# Mutations in a minibinder against a Trichoplax Cx9C domain protein

The target was the IMS import disulfide relay-system CHCH-CHCH-like Cx9C domain-containing protein from Trichoplax, or possibly one domain of it.

Target sequence: MADDETAVPLEEAINFAAQGCMSEVEAYADCVSKNRRTWYKECKEHKFNLNKCTAESPIIVTIKRECSAGYNLCLRDNPTNPYACNKELRAFAKCAKDILEKATAEGQ

Starting minibinder sequence: MKRVEVKARRDEKGNILIIIKVYDEDKNNELIFSLVLIIPKDKKDRVKKILAFYIIESIIEFFNVKVNPDKMRELLDFLFDDSDPDELEVEFEN

The two are predicted to dock like this:
């Protein structure tokens, strides 16, 4: 059986998510490259800036809007045990994957 | 708890394929998430490599698994060192 026969080349999905964030990506990349042993401590601000920028990207906004409600509600009900929400997490992940595959097929 | 498996390899053209799988060990090692990333070999693949690295970090954190720095360094070395090995497998768990 073909491995992940419906897998989408993530290059296009990455381009959608990182669109408008290339300055933040480059800053993070430079920091990680210079701090390969300590990146997780030295590059926190760059990672925060990248996270903030990607969270505003159109594809990520769409995924959160369409896919995250059930998972977010479950996390609110289980604030110290996110493992209680595995079913909701799986549904969120499948929904997000479907949106990404559709977007890349349409050239979006 | 959860375990994140990352398998990566370079093909004959120099493209990098990365397969990320998340398993729930408390439920008979059920596969609960998978993602395939492809990084084409080209002149500007440095940014794509860091984006792949960032995505892998983000997945591990999303599932509340410990991001082990030593294992992430193995991934960084694999992504940026074309010589050896052509395959990498690392696992993350609590």
């Amino acid at each position: 059986m073909a491995d992940d026969e419906t897998a989408v080349p993530l290059e296009e999905a990455i381009n959608f998510a990182a669109q408008g964030c290339m300055s933040e990506v480059e800053a993070y990349a430079d920091c990680v490259s210079k701090n390969r042993r300590t990146w997780y401590k030295e590059c926190k601000e760059h990672k925060f800036n990248l996270n903030k920028c990607t969270a505003e990207s159109p594809i990520i906004v769409t995924i959160k809007r369409e896919c995250s409600a059930g998972y977010n509600l479950c996390l609110r009900d289980n604030p110290t045990n996110p493992y209680a929400c595995n079913k909701e997490l799986r549904a969120f992940a499948k929904c997000a994957k479907d949106i990404l595959e559709k977007a890349t097929a349409e050239g979006q | 708890m959860k375990r994140v498996e990352v398998k990566a390899r370079r093909d004959e053209k120099g493209n990098i394929l990365i397969i990320i799988k998340v398993y729930d060990e408390d439920k008979n090692n059920e596969l609960i998430f998978s993602l395939v990333l492809i990084i084409p070999k080209d002149k500007k693949d440095r940014v794509k490599k860091i984006l792949a690295f960032y995505i892998i970090e983000s997945i591990i954190e999303f599932f509340n698994v410990k991001v082990n720095p030593d294992k992430m360094r193995e991934l960084l070395d694999f992504l940026f060192d074309d010589s050896d090995p052509d395959e990498l497998e690392v696992e993350f768990e609590n």

All structures and binding effects were predicted by computer, and none was measured.

Design 1. When introduced into the starting binder, glutamine in place of Arg73 had essentially no effect on predicted binding. The arginine, in the binder's second helix, had rested against target Arg37 and hydrogen bonded to its backbone. Glutamine kept the packing and bonded instead to target Trp39 and the Arg36 backbone, apparently an even trade. The starting design remained the running best.

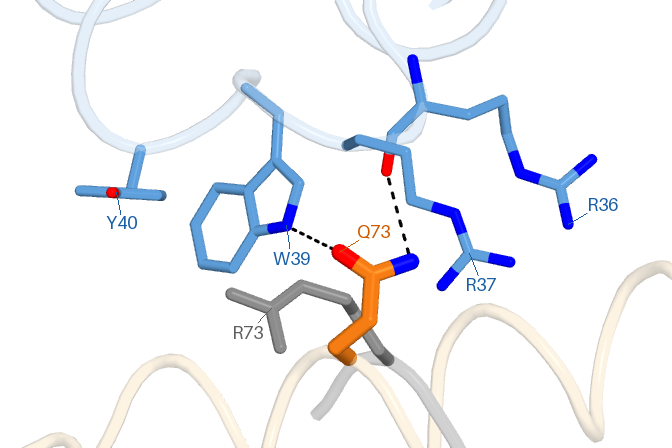
Glutamine (orange) in place of binder Arg73 (gray), with target Arg36, Arg37, Trp39 and Tyr40 in blue. These views use one predicted model apiece and draw its polar contacts as dashes; only those that persist from model to model count as bonds in the text.

Design 2. With asparagine in place of Ser58, predicted binding was about the same. Serine, in the binder's first helix, had made no lasting contact, and asparagine only grazed target Lys47 and Asn51, probably too lightly to matter. The mutation was not kept.

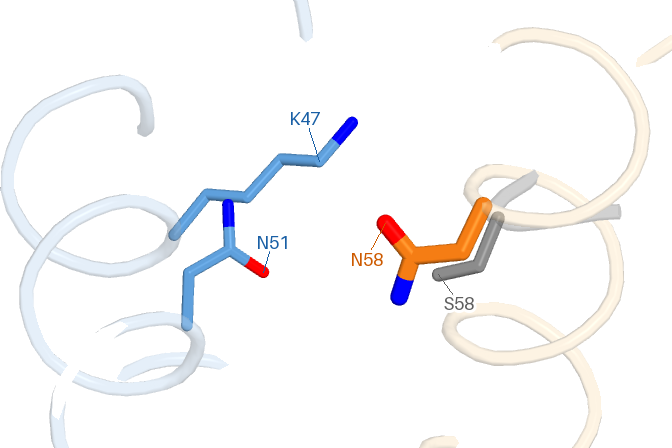
Asparagine in place of binder Ser58, with target Lys47 and Asn51.

Design 3. The change to asparagine in place of Leu51, isoleucine in place of Glu61, glutamine in place of Asn64 and alanine in place of Pro69 hurt predicted binding severely. The complex could not be modelled reliably, so only the old contacts offered clues. Binder Leu51 had packed against target Ile14 and Val25, Glu61 had formed a salt bridge with target Lys47, and Pro69 had lain on target Tyr40. Disturbing any of these could have contributed, and the set was dropped.

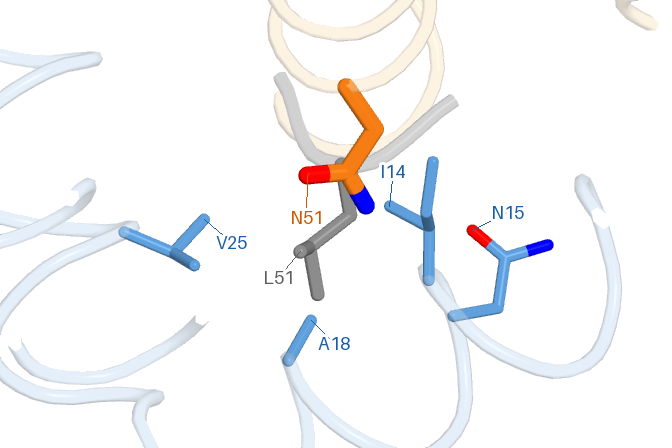
Asparagine in place of binder Leu51, with target Ile14, Asn15, Ala18 and Val25.

Design 4. Alanine in place of Val36 was predicted to be affinity-neutral. On the binder's third strand, alanine still met target Ala7 and added a hydrogen bond between its backbone and that of target Val8. Valine's extra bulk therefore seemed dispensable. The running best stayed as it was.

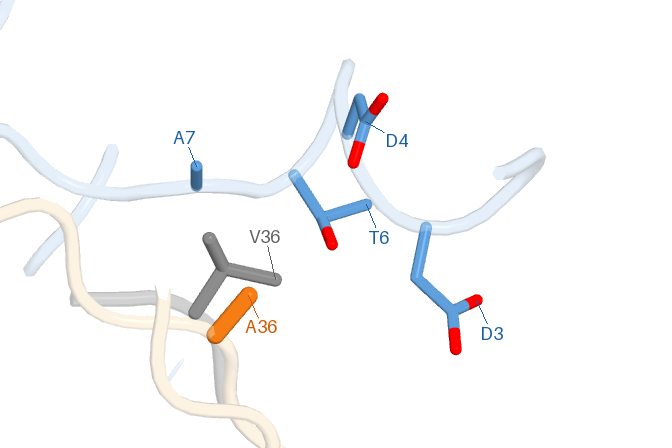
Alanine in place of binder Val36, with target Asp4, Thr6 and Ala7.

Design 5. If the binder carried glycine in place of Leu76, its complex with the target was expected to form less readily. Leucine had reached from the second helix to target Val32, whereas glycine only brushed target Arg36. Glycine offers no side chain for packing and tends to loosen helices, either of which could explain the loss. Leucine was retained.

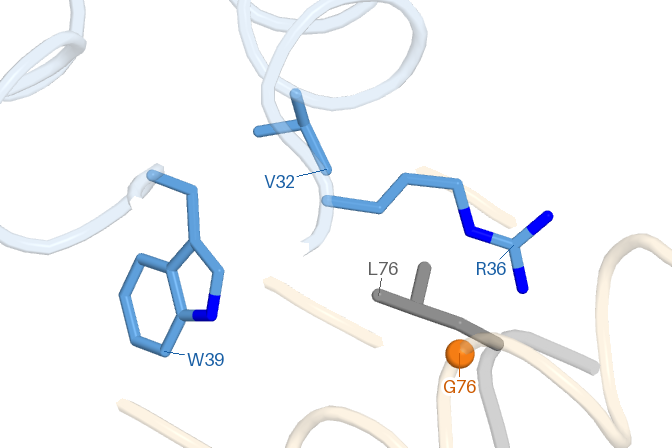
Glycine in place of binder Leu76, with target Val32, Arg36 and Trp39.

Design 6. With threonine in place of Ile38, glutamate in place of Ile39, tryptophan in place of Tyr54 and asparagine in place of Ser58, computed affinity turned out higher. In the first helix, tryptophan kept tyrosine's packing against target Tyr28, Leu50 and Asn51 and its hydrogen bond to Asn51, but exchanged a hydrogen bond to target Thr54 for packing. Binder loop position 38 lost its contact with target Pro9, position 39 still had no steady partner, and Asn58 scarcely reached the target. The binder also shifted, bringing its Leu31 onto target Leu89 and its Ile32 alongside target Ala7 and Val8. The larger ring may have filled its site better, but only Asn58 had been tried alone, so no mutation could be singled out. All four were carried forward in the new running best.

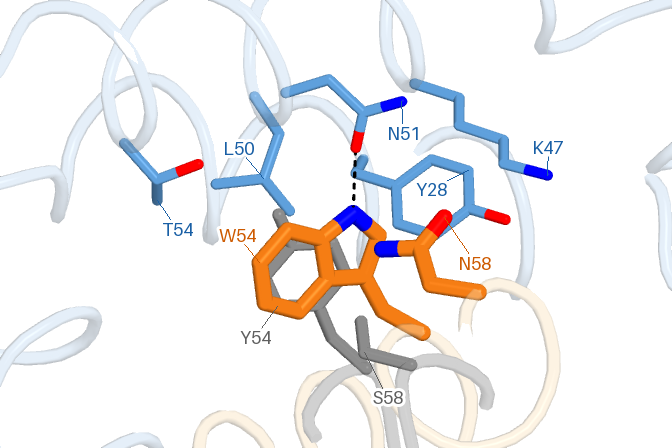
Tryptophan in place of binder Tyr54 and asparagine in place of Ser58, with target Tyr28, Lys47, Leu50, Asn51 and Thr54.

Design 7. When introduced into this running best, glutamine in place of Arg73 had no appreciable effect on modelled binding. As in design 1, a hydrogen bond to the target's Arg37 backbone gave way to bonds with its Trp39 and Arg36 backbone, while packing on Arg37 persisted. A positive charge seemed unnecessary here, though arginine stayed.

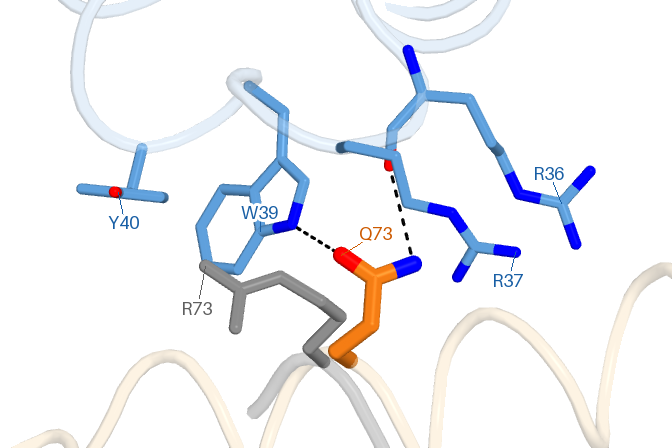
Glutamine in place of binder Arg73, with target Arg36, Arg37, Trp39 and Tyr40.

Design 8. With aspartate in place of Leu35, predicted binding suffered. This third-strand leucine had nestled against target Leu10, Glu11 and Ile14. Aspartate gave up that packing and put a negative charge near Glu11, probably a repulsive pairing. The binder moved, its Leu31 and Ile32 lost the contacts gained in design 6, and the mutation was discarded.

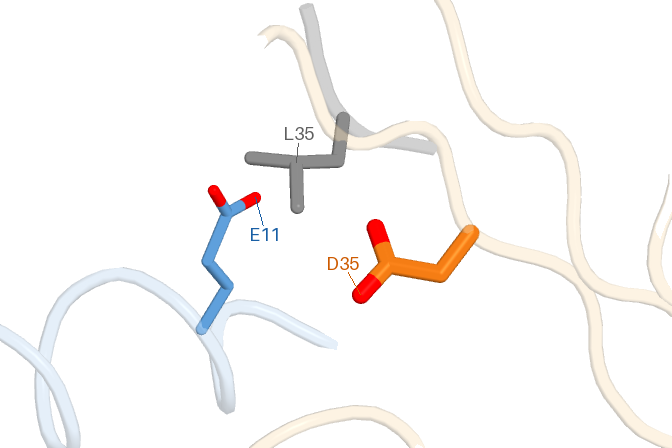
Aspartate in place of binder Leu35, with target Glu11 and the old binder overlaid on the new pose.

Design 9. The change to tyrosine in place of Arg46 was neutral for computed binding. Both residues lay against target Ala29 from the first helix. A salt bridge to target Asp30 was replaced by a hydrogen bond to target Glu26, which may have compensated. The running best was unchanged.

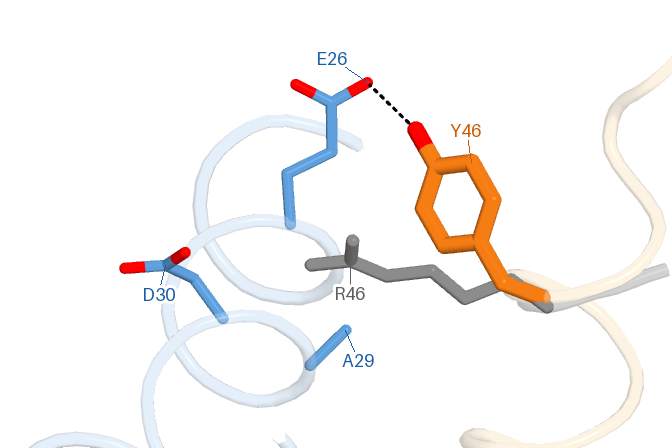
Tyrosine in place of binder Arg46, with target Glu26, Ala29 and Asp30.

Design 10. Lysine in place of Met72 was predicted to be affinity-enhancing. Like methionine, it packed from the second helix against target Trp39, though it also brought a like charge near target Lys47. Lysine can pair favorably with an aromatic ring, but the local contacts did not clearly explain the gain. Elsewhere, binder Arg73 reached target Trp39, the binder's Val22 backbone bonded to target Asn86, and binder Asn29 bonded to the target's Tyr83 backbone. This design became the running best.

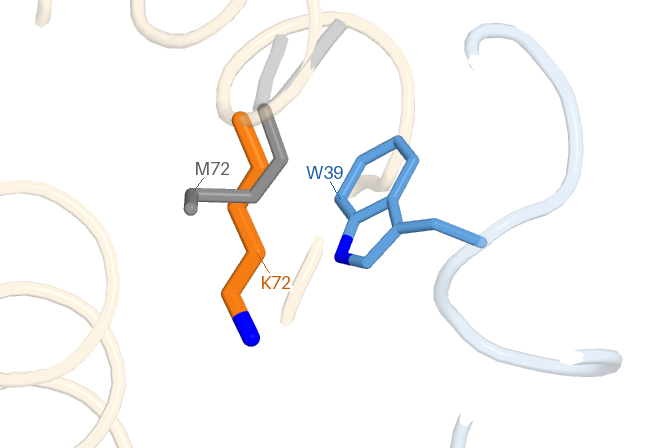
Lysine in place of binder Met72, with target Trp39.

Design 11. If the binder carried tryptophan in place of Phe33, the complex was expected to form far less readily. Phenylalanine, on the third strand, had fitted against target Val8 and Leu10. Tryptophan lay on target Leu89 instead, and the displaced binder lost the contacts of its Lys2 and Val22 with target Tyr83. The larger ring probably did not fit the original site, and it was not kept.

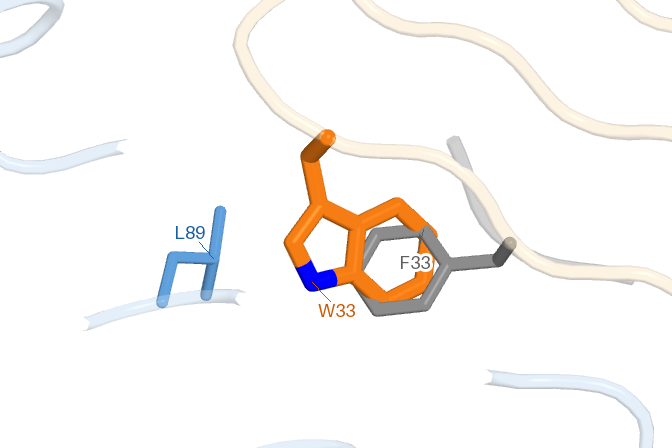
Tryptophan in place of binder Phe33, with target Leu89 and the old binder overlaid on the new pose.

Design 12. With valine in place of Ser34, tyrosine in place of Phe62, valine in place of Phe63 and isoleucine in place of Val65, predicted affinity turned out much lower. Position 34 kept its backbone hydrogen bonds with target Val8 and Leu10, but the other three made no steady contact. In the first helix, binder Phe62 had touched target Tyr71, and Phe63 had covered target Pro82, Tyr83 and Leu89. Losing that aromatic packing was a plausible cause, though not isolated. None of the four was kept.

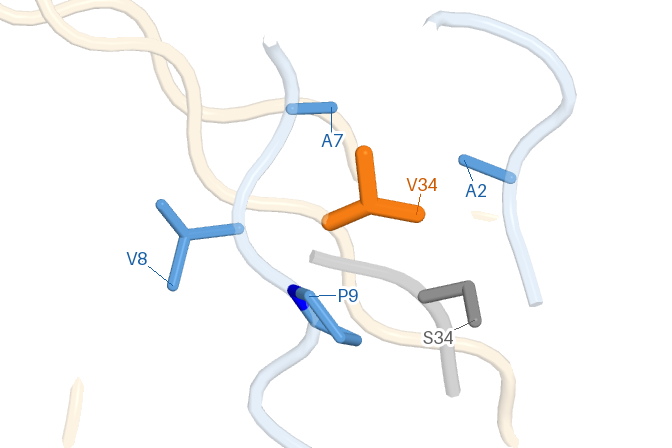
Valine in place of binder Ser34, with target Ala7, Val8 and Pro9.

Design 13. When introduced into the binder's first strand, valine in place of Lys2 impaired predicted binding. Both residues packed against target Tyr83, so that contact did not explain the result. The cost may have been indirect, since binder Val22, Leu31 and Phe63 lost interactions with target Asn86, Arg90 and Leu89, respectively. Lysine stayed.

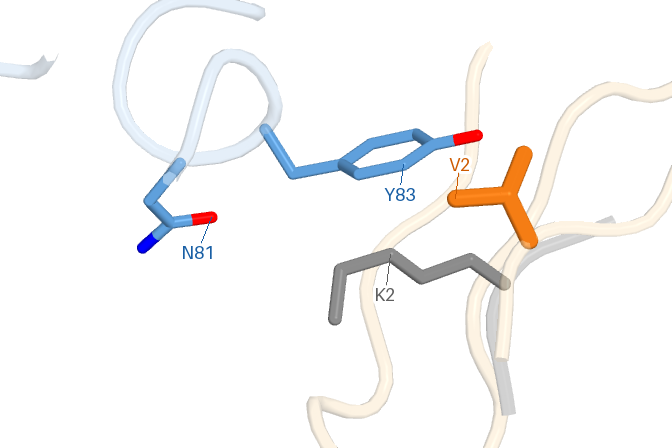
Valine in place of binder Lys2, with target Asn81 and Tyr83.

Design 14. With glutamine in place of Phe33, asparagine in place of Leu35, leucine in place of Ile50 and methionine in place of Leu51, modelled binding suffered badly. The two helix mutations preserved most of their packing, losing only target Ala18 at position 51. On the strand, glutamine lost hold of target Val8 and Leu10, while asparagine bonded to the Val8 backbone but packed only against Leu10. The binder also shifted. Making these hydrophobic strand positions polar was the likelier cause, although all four changed together. The set was dropped.

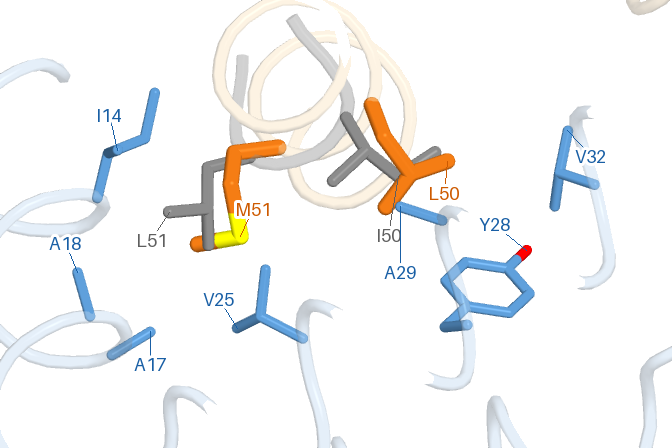
Methionine in place of binder Leu51 and leucine in place of Ile50, with target Ile14, Ala18, Val25, Tyr28, Ala29 and Val32.

Design 15. The change to phenylalanine in place of Leu31, aspartate in place of Glu61, isoleucine in place of Phe62 and tryptophan in place of Asp81 hurt computed binding. Strand position 31 kept target Leu89 and Arg90 but lost Asn86, and position 62 lost target Tyr71. Aspartate preserved the salt bridge with target Lys47, whereas loop position 81 traded its salt bridge with target Arg36 for packing against that residue and target Ser33. Several small losses may have added up, and the running best stood.

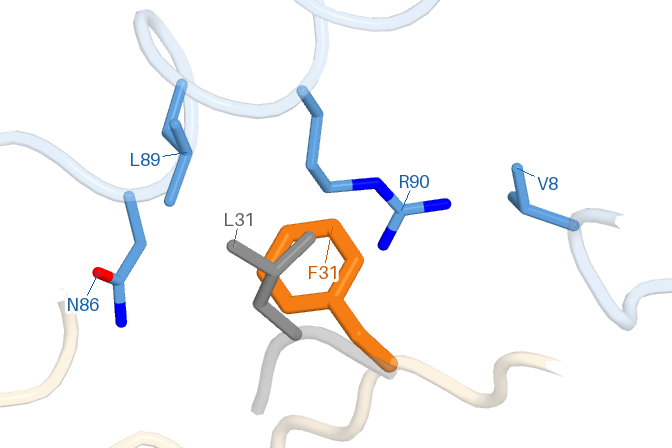
Phenylalanine in place of binder Leu31, with target Val8, Asn86, Leu89 and Arg90.

Design 16. Glutamate in place of Ile32, arginine in place of Ala52, serine in place of Asn58 and tryptophan in place of Phe62 were together predicted to be strongly affinity-reducing. The binder shifted, and its position 32 lost both packing against target Ala7 and backbone pairing with target Val8. Arginine and tryptophan found no steady partners, and position 58 remained marginal. Disrupted strand pairing may have contributed, but the causes could not be separated. The mutations were discarded.

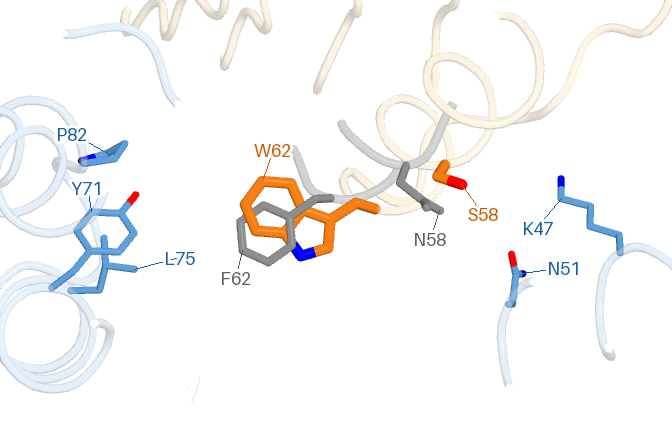
Tryptophan in place of binder Phe62 and serine in place of Asn58, with target Lys47, Asn51, Tyr71, Leu75 and Pro82.

Design 17. If the binder carried threonine in place of Ile19 and tyrosine in place of each of Phe33, Leu51 and Phe62, the complex was expected to form far less readily. Binder Tyr33 and Tyr62 held none of the phenylalanines' contacts, and Thr19, on the second strand, only skimmed target Tyr83. In the altered pose, binder Tyr51 kept target Ile14 and Val25 and exchanged Ala18 for Ala13 and Ala17. The added hydroxyls may have suited these largely nonpolar sites poorly. Nothing was carried forward.

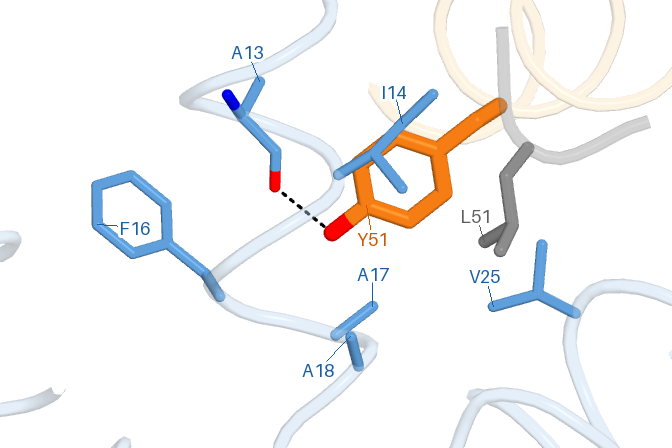
Tyrosine in place of binder Leu51, with target Ala13, Ile14, Ala17, Ala18 and Val25.

Design 18. With tyrosine in place of Phe63, predicted affinity turned out essentially unchanged. The ring still covered target Pro82 and Tyr83, though no longer Leu89, and binder Phe62 lost touch with target Tyr71. Those two lost contacts thus appeared dispensable here. The mutation was not adopted.

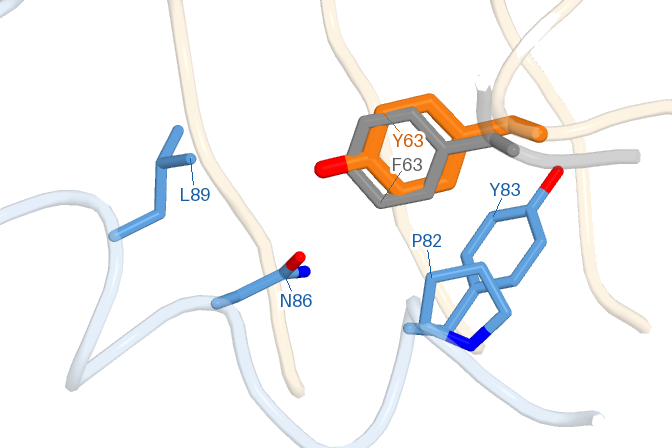
Tyrosine in place of binder Phe63, with target Pro82, Tyr83, Asn86 and Leu89.

The overall best was design 10, which had a confidently modelled interface and was predicted to bind far better than the start. It differed from the starting binder by Thr38, Glu39, Trp54, Asn58 and Lys72.

Final sequence: MKRVEVKARRDEKGNILIIIKVYDEDKNNELIFSLVLTEPKDKKDRVKKILAFWIIENIIEFFNVKVNPDKKRELLDFLFDDSDPDELEVEFEN

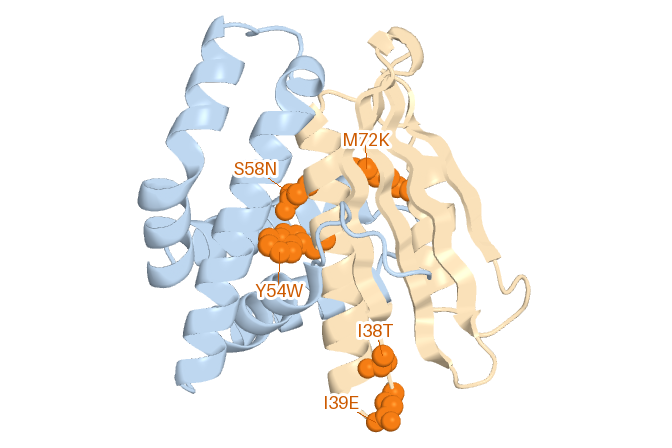
The final complex, with the target in pale blue, the binder in pale orange and side chains that differ from the start as orange spheres.

The predictions favored a binder whose third strand paired its backbone with target Val8 and Leu10 and laid hydrophobic side chains over target Val8, Leu10 and Ile14. Binder Phe33 and Leu35 had the clearest support, as a larger ring at 33 or a negative charge at 35 each lowered predicted binding alone. Polar replacements there also fared poorly, though only in combinations.

On the first helix, the favored arrangement had aliphatic Ile50 and Leu51 against the target's nonpolar surface, Trp54 by target Tyr28 and Leu50, acidic Glu57 and Glu61 facing target Lys47, and an aromatic ring at 63 over target Pro82 and Tyr83. These preferences rested mostly on modelled contacts and combined mutations. Single mutations favored lysine over methionine at binder position 72, beside target Trp39, leucine over glycine at 76, against target Val32, and lysine over valine at 2, by target Tyr83.

Binder positions 36, 46, 58 and 73 tolerated the single substitutions tried. The predictions argued mainly against stripping, charging or overfilling the hydrophobic contacts, especially those on the third strand.